# A minibinder against a Roseomonas lytic transglycosylase

The surface covered on this Roseomonas lytic transglycosylase is largely helical, with nonpolar patches set among charged side chains and exposed backbone. A 67-residue minibinder lay across it in the starting model. All structures and binding effects described here are computed predictions, and experiments might show something different.

Target sequence: MRAPLIAATAALALLALTPARAEGVTDTTVATATECIRAAAVLHRVPSGAIVLLLSVEGGAIGRTSGNTNGTVDIGPMQVNEIHLPALARRWHTSVAGAREALLNNFCANVEAGAWILRNALDSAGGDFWEGVGRYHSSTEVYKTRYLRRVLEHAERLRRIASGSAVPPAR

Starting binder: MATPEQKRRALEAMVIIIRLLDDGGEPTPEERAKLRRALAEHPDRFGFLSNPDNPDAFRRFWDWLYS

Predicted complex (target, then binder):
């Protein structure tokens, strides 16, 4: 068949890009990501499933920032608000700029920060787990309530999918 | 912009991550394929599965915490 060379060239380019990106997921990179989540969960005594739930709800990404109506930005995979930067810089023995760079570009640092904030929120809620989860986002009642509704919807969807695969409950 | 099916596969990837956290070990071949599909469909959200970007700048922090 004497199909146009342009069409064949375009198909090869698409195939080359797609496989290379997919091959980047290895047992090693997955283990690194899950180890960061597990270490943060152990360090801050939060359920690792809660960290994954917040990752799912926040819809963040390495290198992503999102603006808030109050003029602040949320940073990275767990959408950690920049108001936490001075405290993170102190905890991490680095500059505010260094802490921001880590939140933005380092998955493990971002997850550790998110787990730390979740622990503080849970502590402020006096043992009421879902109240604590709402406080991860905001202590302002209307924003907290809206966030918690989103979180509970996501948790239910995750639970439905997990019931087809027998995933253990979050700890 | 994501289709309902793509959204479902993203949630399924999160469920696999939860299983790996609870049980330990490596993904099964089926699970690995699902994680790769989720990354291909949501390259921003699941970029951490292929490049978790564990920078050396904070390795001393983790070593100190676990020393």
């Amino acid at each position: 068949m004497r199909a146009p060379l342009i069409a064949a060239t375009a198909a090869l380019a698409l195939l080359a890009l797609t496989p290379a990106r997919a091959e980047g997921v290895t047992d090693t990179t997955v283990a690194t990501a899950t180890e960061c989540i597990r270490a943060a969960a152990v360090l801050h005594r939060v359920p690792s499933g809660a960290i994954v739930l917040l990752l799912s709800v926040e819809g963040g990404a390495i290198g992503r920032t999102s603006g808030n109506t109050n003029g602040t930005v949320d940073i990275g995979p767990m959408q950690v608000n920049e108001i936490h930067l001075p405290a993170l810089a102190r905890r991490w023995h680095t500059s505010v700029a260094g802490a921001r760079e880590a939140l933005l570009n380092n998955f493990c640092a971002n997850v550790e920060a998110g787990a730390w904030i979740l622990r503080n929120a849970l502590d402020s809620a006096g043992g009421d787990f879902w109240e604590g989860v709402g406080r991860y986002h905001s202590s302002t009642e209307v924003y907290k309530t809206r966030y918690l509704r989103r979180v509970l919807e996501h948790a239910e969807r995750l639970r439905r999918i997990a019931s087809g695969s027998a995933v253990p409950p979050a700890r | 912009m994501a289709t309902p099916e793509q959204k479902r596969r993203a949630l399924e990837a999160m469920v696999i991550i939860i299983r790996l956290l609870d049980d330990g070990g490596e993904p099964t071949p089926e699970e690995r394929a699902k994680l790769r599909r989720a990354l291909a469909e949501h390259p921003d959200r699941f970029g951490f599965l292929s490049n978790p970007d564990n920078p050396d700048a904070f390795r001393r922090f983790w070593d100190w915490l676990y020393s």

The binder's first helix ran from target Thr34 and Arg38 past Val52 to Ile161. Its second met target Val25, Asp27 and Val30, its third reached target Arg64 and Phe107, and its fourth covered target Leu43 and Trp92. Each trial altered the running best, initially this starting design.

## Trial 1: Asp44Glu

Asp44, in the binder's third helix, formed a salt bridge with target Arg64. Relative to the running best, Asp44Glu made the predicted interaction much weaker, and it was dropped. Glu44 lost the bridge and only grazed target Ala61 and Ile62, while binder Pro52 lost a backbone hydrogen bond to target Phe107. Since the charge was conserved, the extra methylene probably misplaced the carboxylate.

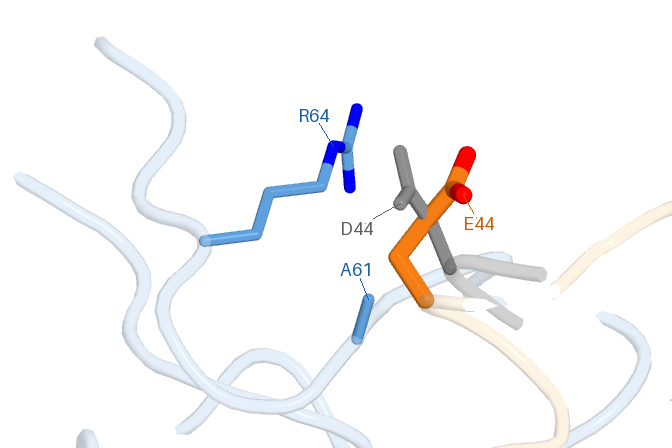
Asp44Glu, with the old side chain gray, the new one orange, and target Ala61 and Arg64 blue. Only one of the repeated predictions is pictured each time, with dashes for its possible hydrogen bonds; the text counts only contacts that most of the models share.

## Trial 2: Asp44Met and Phe48Thr

These changes replaced the same bridging aspartate and binder Phe48, which rested against target Ala33 and Phe107. Had the pair been adopted, the target would be expected to be held far more weakly. No reliable binding pose emerged. Losing the charge, the aromatic ring or both may have been responsible.

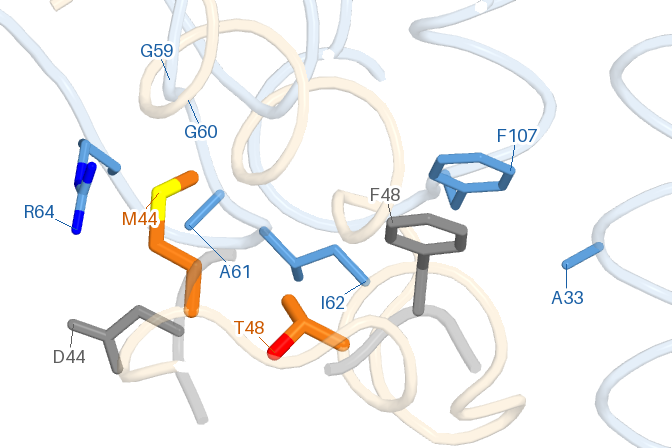
Asp44Met and Phe48Thr, overlaid on the earlier pose, near target Ala33, Arg64 and Phe107.

## Trial 3: Ser50Ala

Ser50, in the binder's third helix, lay against target Gly24 and Val25. With Ser50Ala, predicted binding worsened sharply, and the starting design stood. The variant could not be placed with confidence, and the serine's contacts did not explain so large a cost for removing a hydroxyl.

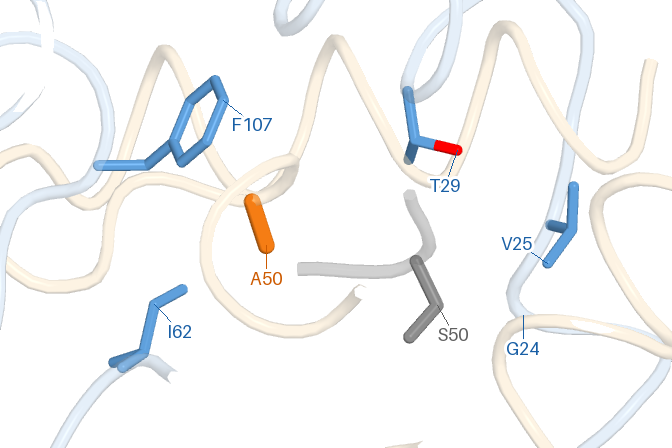
Ser50Ala, overlaid on the earlier pose, near target Gly24, Val25 and Thr29.

## Trial 4: Phe48Tyr, Ser50Ala and Leu65Arg

Ser50Ala returned alongside changes to binder Phe48, which touched target Ala33 and Phe107, and fourth-helix Leu65, which touched target Leu43. This binder outperformed the running best in predicted binding, and all three changes were carried forward.

Tyr48 stayed on target Phe107, Ala50 on target Gly24 and Val25, and Arg65 on target Leu43. Binder Leu39 gained target Ala22, while binder Leu20 left target Thr34. No single change could be credited, but the alanine's effect evidently depended on its company.

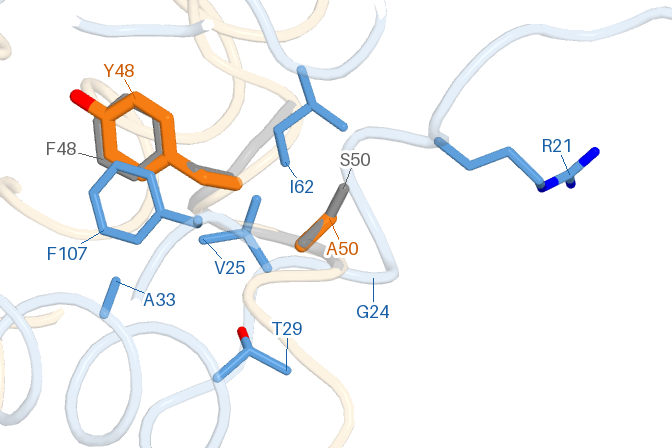
Phe48Tyr and Ser50Ala with target Gly24, Val25, Ala33 and Phe107.

## Trial 5: Leu35Tyr, Arg36Trp and Phe61Tyr

In the binder's second helix, Leu35 touched target Val30, and Arg36 hydrogen-bonded to the backbone of target Ala22 and Val25. Fourth-helix Phe61 met target Trp92 and Ala109. Introducing the three changes greatly decreased predicted affinity, and none was kept. The pose was uncertain; added bulk or the loss of arginine's hydrogen bonds may have spoiled the fit.

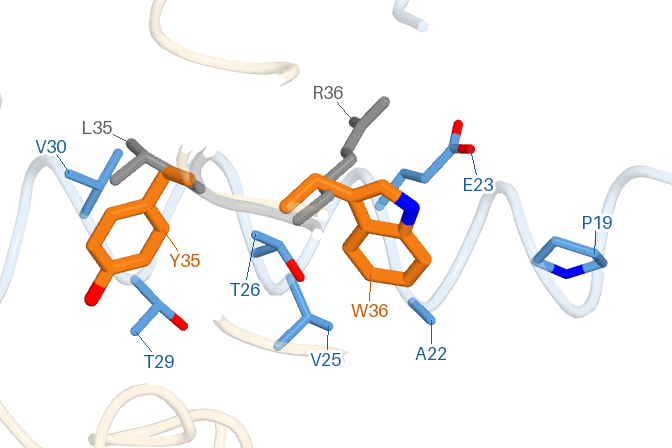
Arg36Trp and Leu35Tyr with target Ala22, Val25 and Val30.

## Trial 6: Pro52Met and Asp53Tyr

Binder Pro52, in a loop, contacted target Thr29, Thr32 and Ala33. Its neighbour Asp53 touched target Asn106 and hydrogen-bonded to the backbone of target Phe107 and Cys108. The pair's computed effect on binding was strongly negative, and it was discarded.

Met52 reached target Thr32, Ala33 and Phe107, but Tyr53 found no lasting partner. Losing the backbone bonds or proline's rigidity plausibly outweighed the methionine's packing.

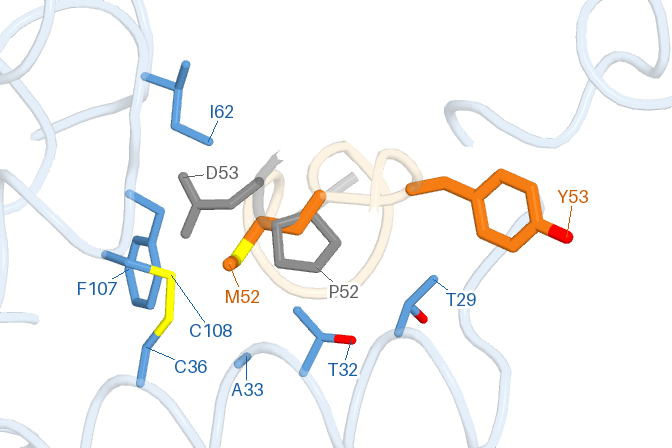
Pro52Met and Asp53Tyr with target Thr32, Ala33, Phe107 and Cys108.

## Trial 7: Leu20Phe, Gly24Met and Glu26Leu

Binder Leu20 made a backbone hydrogen bond to target Arg38. In the following loop, binder Gly24 brushed that arginine, and binder Glu26 sat against the similarly charged target Asp27. Relative to the running best, these changes made the modelled interaction much weaker and were set aside. No dependable pose remained, so any relief of charge repulsion apparently failed to compensate for the new nonpolar bulk.

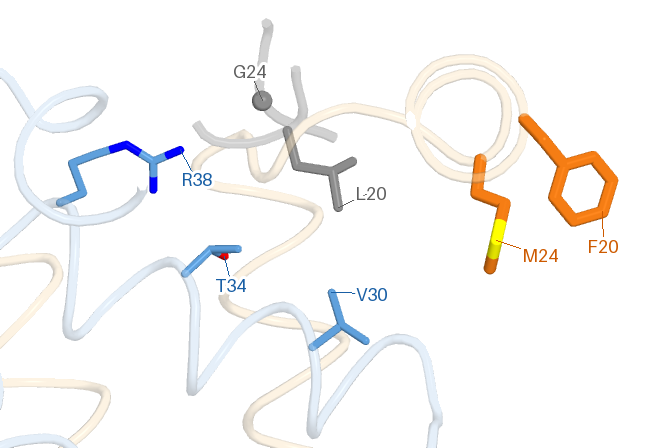
Leu20Phe and Gly24Met, overlaid on the earlier pose, near target Val30, Thr34 and Arg38.

## Trial 8: Arg36Gln and Tyr48Leu

Binder Arg36 bonded to the backbone of target Ala22 and Val25, while binder Tyr48 leaned on target Phe107. With both replaced, the target was predicted to be held far more weakly, so the running best stood. The variant had no convincing placement. Glutamine may have been too short, or leucine a poor substitute for a flat ring.

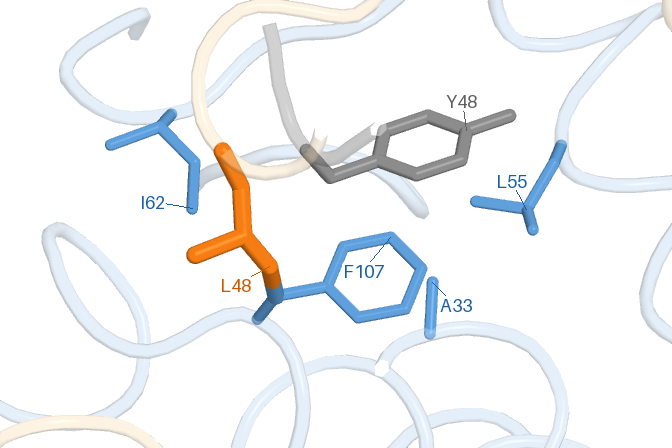
Tyr48Leu with target Ala33, Leu55, Ile62 and Phe107.

## Trial 9: Met14Glu and Leu39Val

Met14, in the binder's first helix, lay against target Val52, Leu55 and Ser56, and second-helix Leu39 covered target Ala22 and Val25. For this pair, predicted binding improved, and both changes entered the running best.

Glu14 hydrogen-bonded to target Ser56 and His154 while touching target Val52 and Leu158. Val39 kept the leucine's partners. Glutamate seemed suited to this mixed patch, offering a nonpolar stem and a polar tip, although its contribution was not isolated.

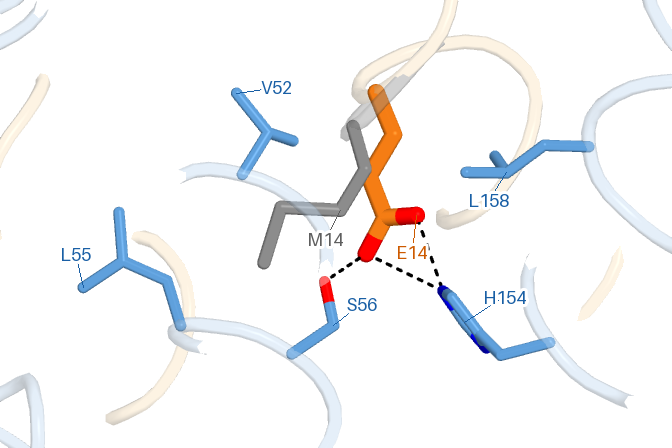
Met14Glu with target Val52, Ser56, His154 and Leu158.

## Trial 10: Glu14Lys and Ala50Leu

Binder Glu14 linked target Ser56 and His154, and binder Ala50 sat on target Gly24 and Val25. The binder carrying both replacements underperformed the running best in predicted binding and was not retained.

Lys14 kept the bond to target Ser56 but not His154. Leu50 added target Arg21, while contacts elsewhere slipped, including binder Pro27 on target Val30. The missing histidine bond or the larger residue at position 50 could have accounted for the decline.

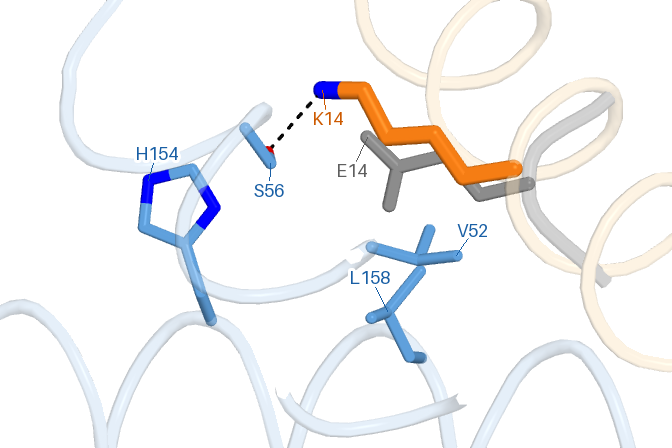
Glu14Lys with target Val52, Ser56, His154 and Leu158.

## Trial 11: Arg8Lys and Asp53Thr

Arg8, in the binder's first helix, touched target Ile161, and binder Asp53 now rested only on target Asn106. Introducing these changes left predicted affinity about the same, and neither was kept. Lys8 still met the isoleucine, while Thr53 hydrogen-bonded to target Asn106 and touched target Cys108. Both appeared to be adequate substitutes.

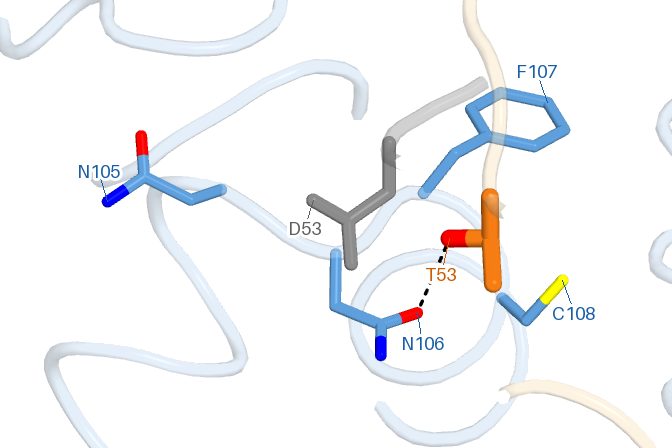
Asp53Thr with target Asn106, Phe107 and Cys108.

## Trial 12: Leu11Ser and Ala50Thr

Leu11, in the binder's first helix, nestled against target Arg157, Leu158 and Ile161, and binder Ala50 against target Gly24 and Val25. The modelled effect on binding was roughly neutral, leaving the running best in place. Ser11 kept only target Arg157, now with a hydrogen bond, and Thr50 only target Gly24. New polar bonding may have offset the lost packing.

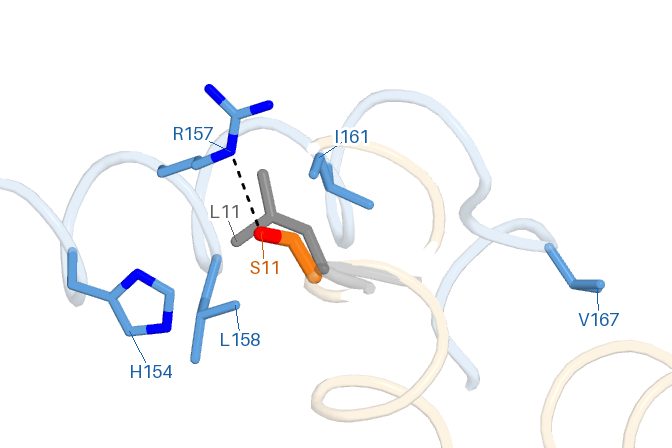
Leu11Ser with target Arg157, Leu158 and Ile161.

## Trial 13: Gly24Tyr

The binder's loop residue Gly24 scarcely reached target Arg38. Relative to the running best, Gly24Tyr made the predicted interaction neither appreciably stronger nor weaker, and it was not adopted. The ring settled against the arginine, while binder Glu26 lost its packing on target Asp27. The loop seemed to have room for bulk but little to gain from it.

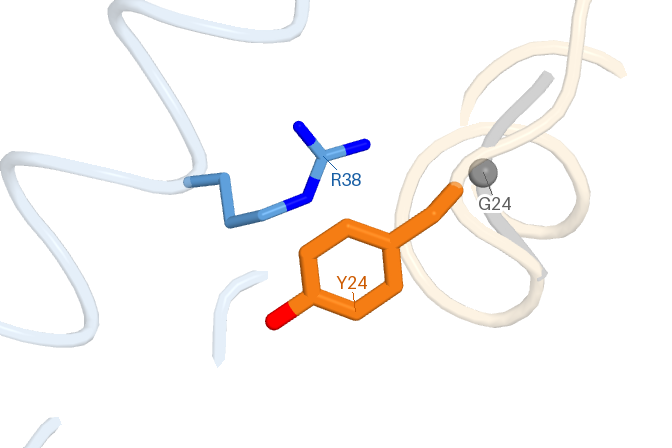
Gly24Tyr with target Arg38.

## Trial 14: Tyr48Pro, Ala50Leu and Asp53Asn

Binder Tyr48 contacted target Ala33 and Phe107, binder Ala50 target Gly24 and Val25, and binder Asp53 target Asn106. Had these changes been adopted, the predicted hold on the target would have been far weaker.

The binder shifted. Pro48 met target Ile62 and Phe107, Leu50 moved to target Thr29, and Asn53 had no stable contact. Proline may have distorted the third helix, though the other changes could have contributed.

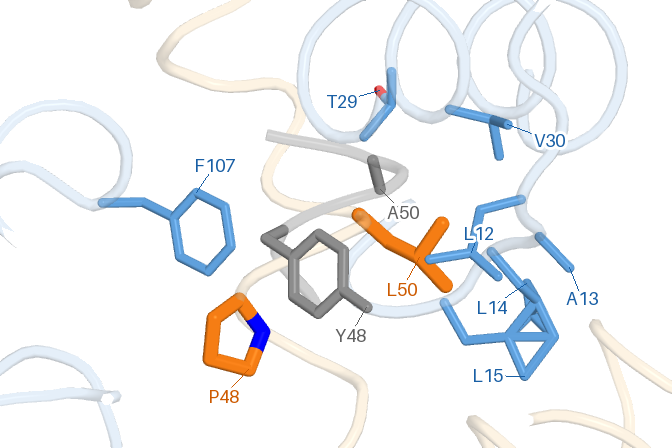
Ala50Leu and Tyr48Pro with target Thr29, Val30 and Phe107.

## Trial 15: Lys7Met and Tyr48Ile

Lys7, in the binder's first helix, had no regular target partner, whereas binder Tyr48 met target Ala33 and Phe107. With both changed, computed binding worsened greatly, and the pair was dropped.

Met7 stayed unengaged and Ile48 kept the tyrosine's partners, but binder Pro27, Val39 and Asp44 lost target Val30, Ala22 and Ala61, respectively. A branched side chain at position 48 may have seated the binder less well than a ring, although an indirect effect of Met7 remained possible.

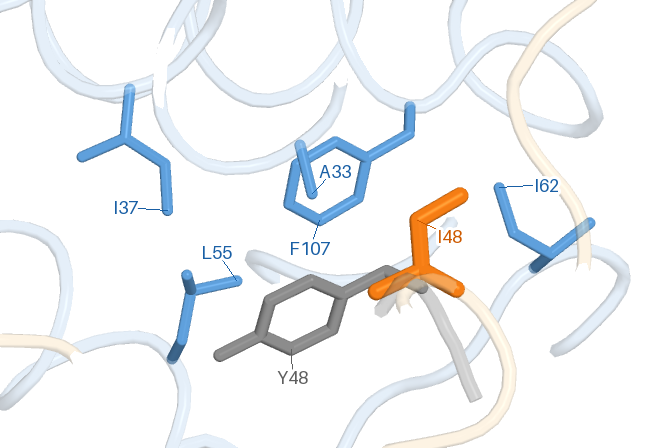
Tyr48Ile with target Ala33, Leu55 and Phe107.

## Trial 16: Asn54Leu

Asn54, early in the binder's fourth helix, made no persistent contact with the target. The binder carrying Asn54Leu outperformed the running best in predicted binding and replaced it.

Leu54 fitted against target Thr29, Thr32, Ala33 and Phe107, and binder Asn51 gained target Ile62. Binder Pro52 gave up target Thr32 and Phe107, including a backbone hydrogen bond. Covering this patch of methyl groups and aromatic surface with leucine probably repaid those losses.

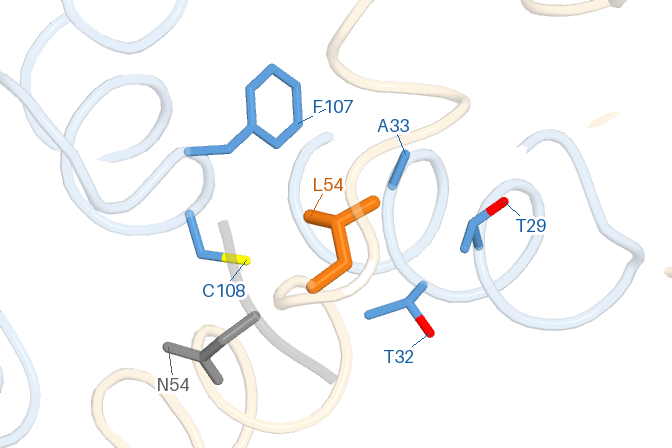
Asn54Leu, with the old binder overlaid on the new pose, near target Thr29, Thr32, Ala33 and Phe107.

## The resulting design

The overall best came from trial 16 and carried Met14Glu, Leu39Val, Phe48Tyr, Ser50Ala, Asn54Leu and Leu65Arg. Its interface was confidently modelled, and its predicted binding was far better than the starting design's.

Final binder: MATPEQKRRALEAEVIIIRLLDDGGEPTPEERAKLRRAVAEHPDRFGYLANPDLPDAFRRFWDWRYS

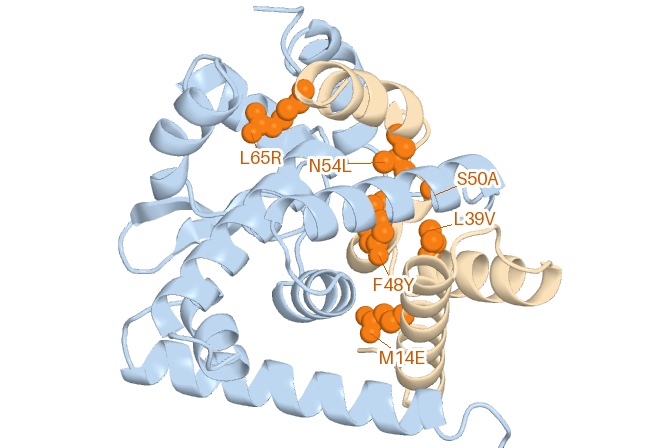
The final complex, with the target pale blue, the binder pale orange, and side chains that differ from the start as orange spheres.

## What the target wants from a binder

The predictions favored nonpolar cover around target Ala33 and Phe107, supplied by leucine at binder position 54 and an aromatic ring at 48. The leucine's benefit was seen on its own. Every variant lacking the ring fared much worse, though each carried other changes.

The favored designs also held well-placed polar groups: binder Asp44 against target Arg64, binder Glu14 between target Ser56 and His154, and binder Arg36 on the backbone of target Val25. Binder Leu21, Phe58, Phe61 and Trp62 provided further broad packing in the final model, but none was tested alone.

Binder positions 8, 11, 24 and 53 accepted lysine, serine, tyrosine and threonine, respectively, in the combinations tried. Position 50 did best with small residues, subject to context. The predictions argued against lengthening Asp44 and, less directly, against lysine at 14, proline at 48, or bulky aromatics at 35, 36 and 53.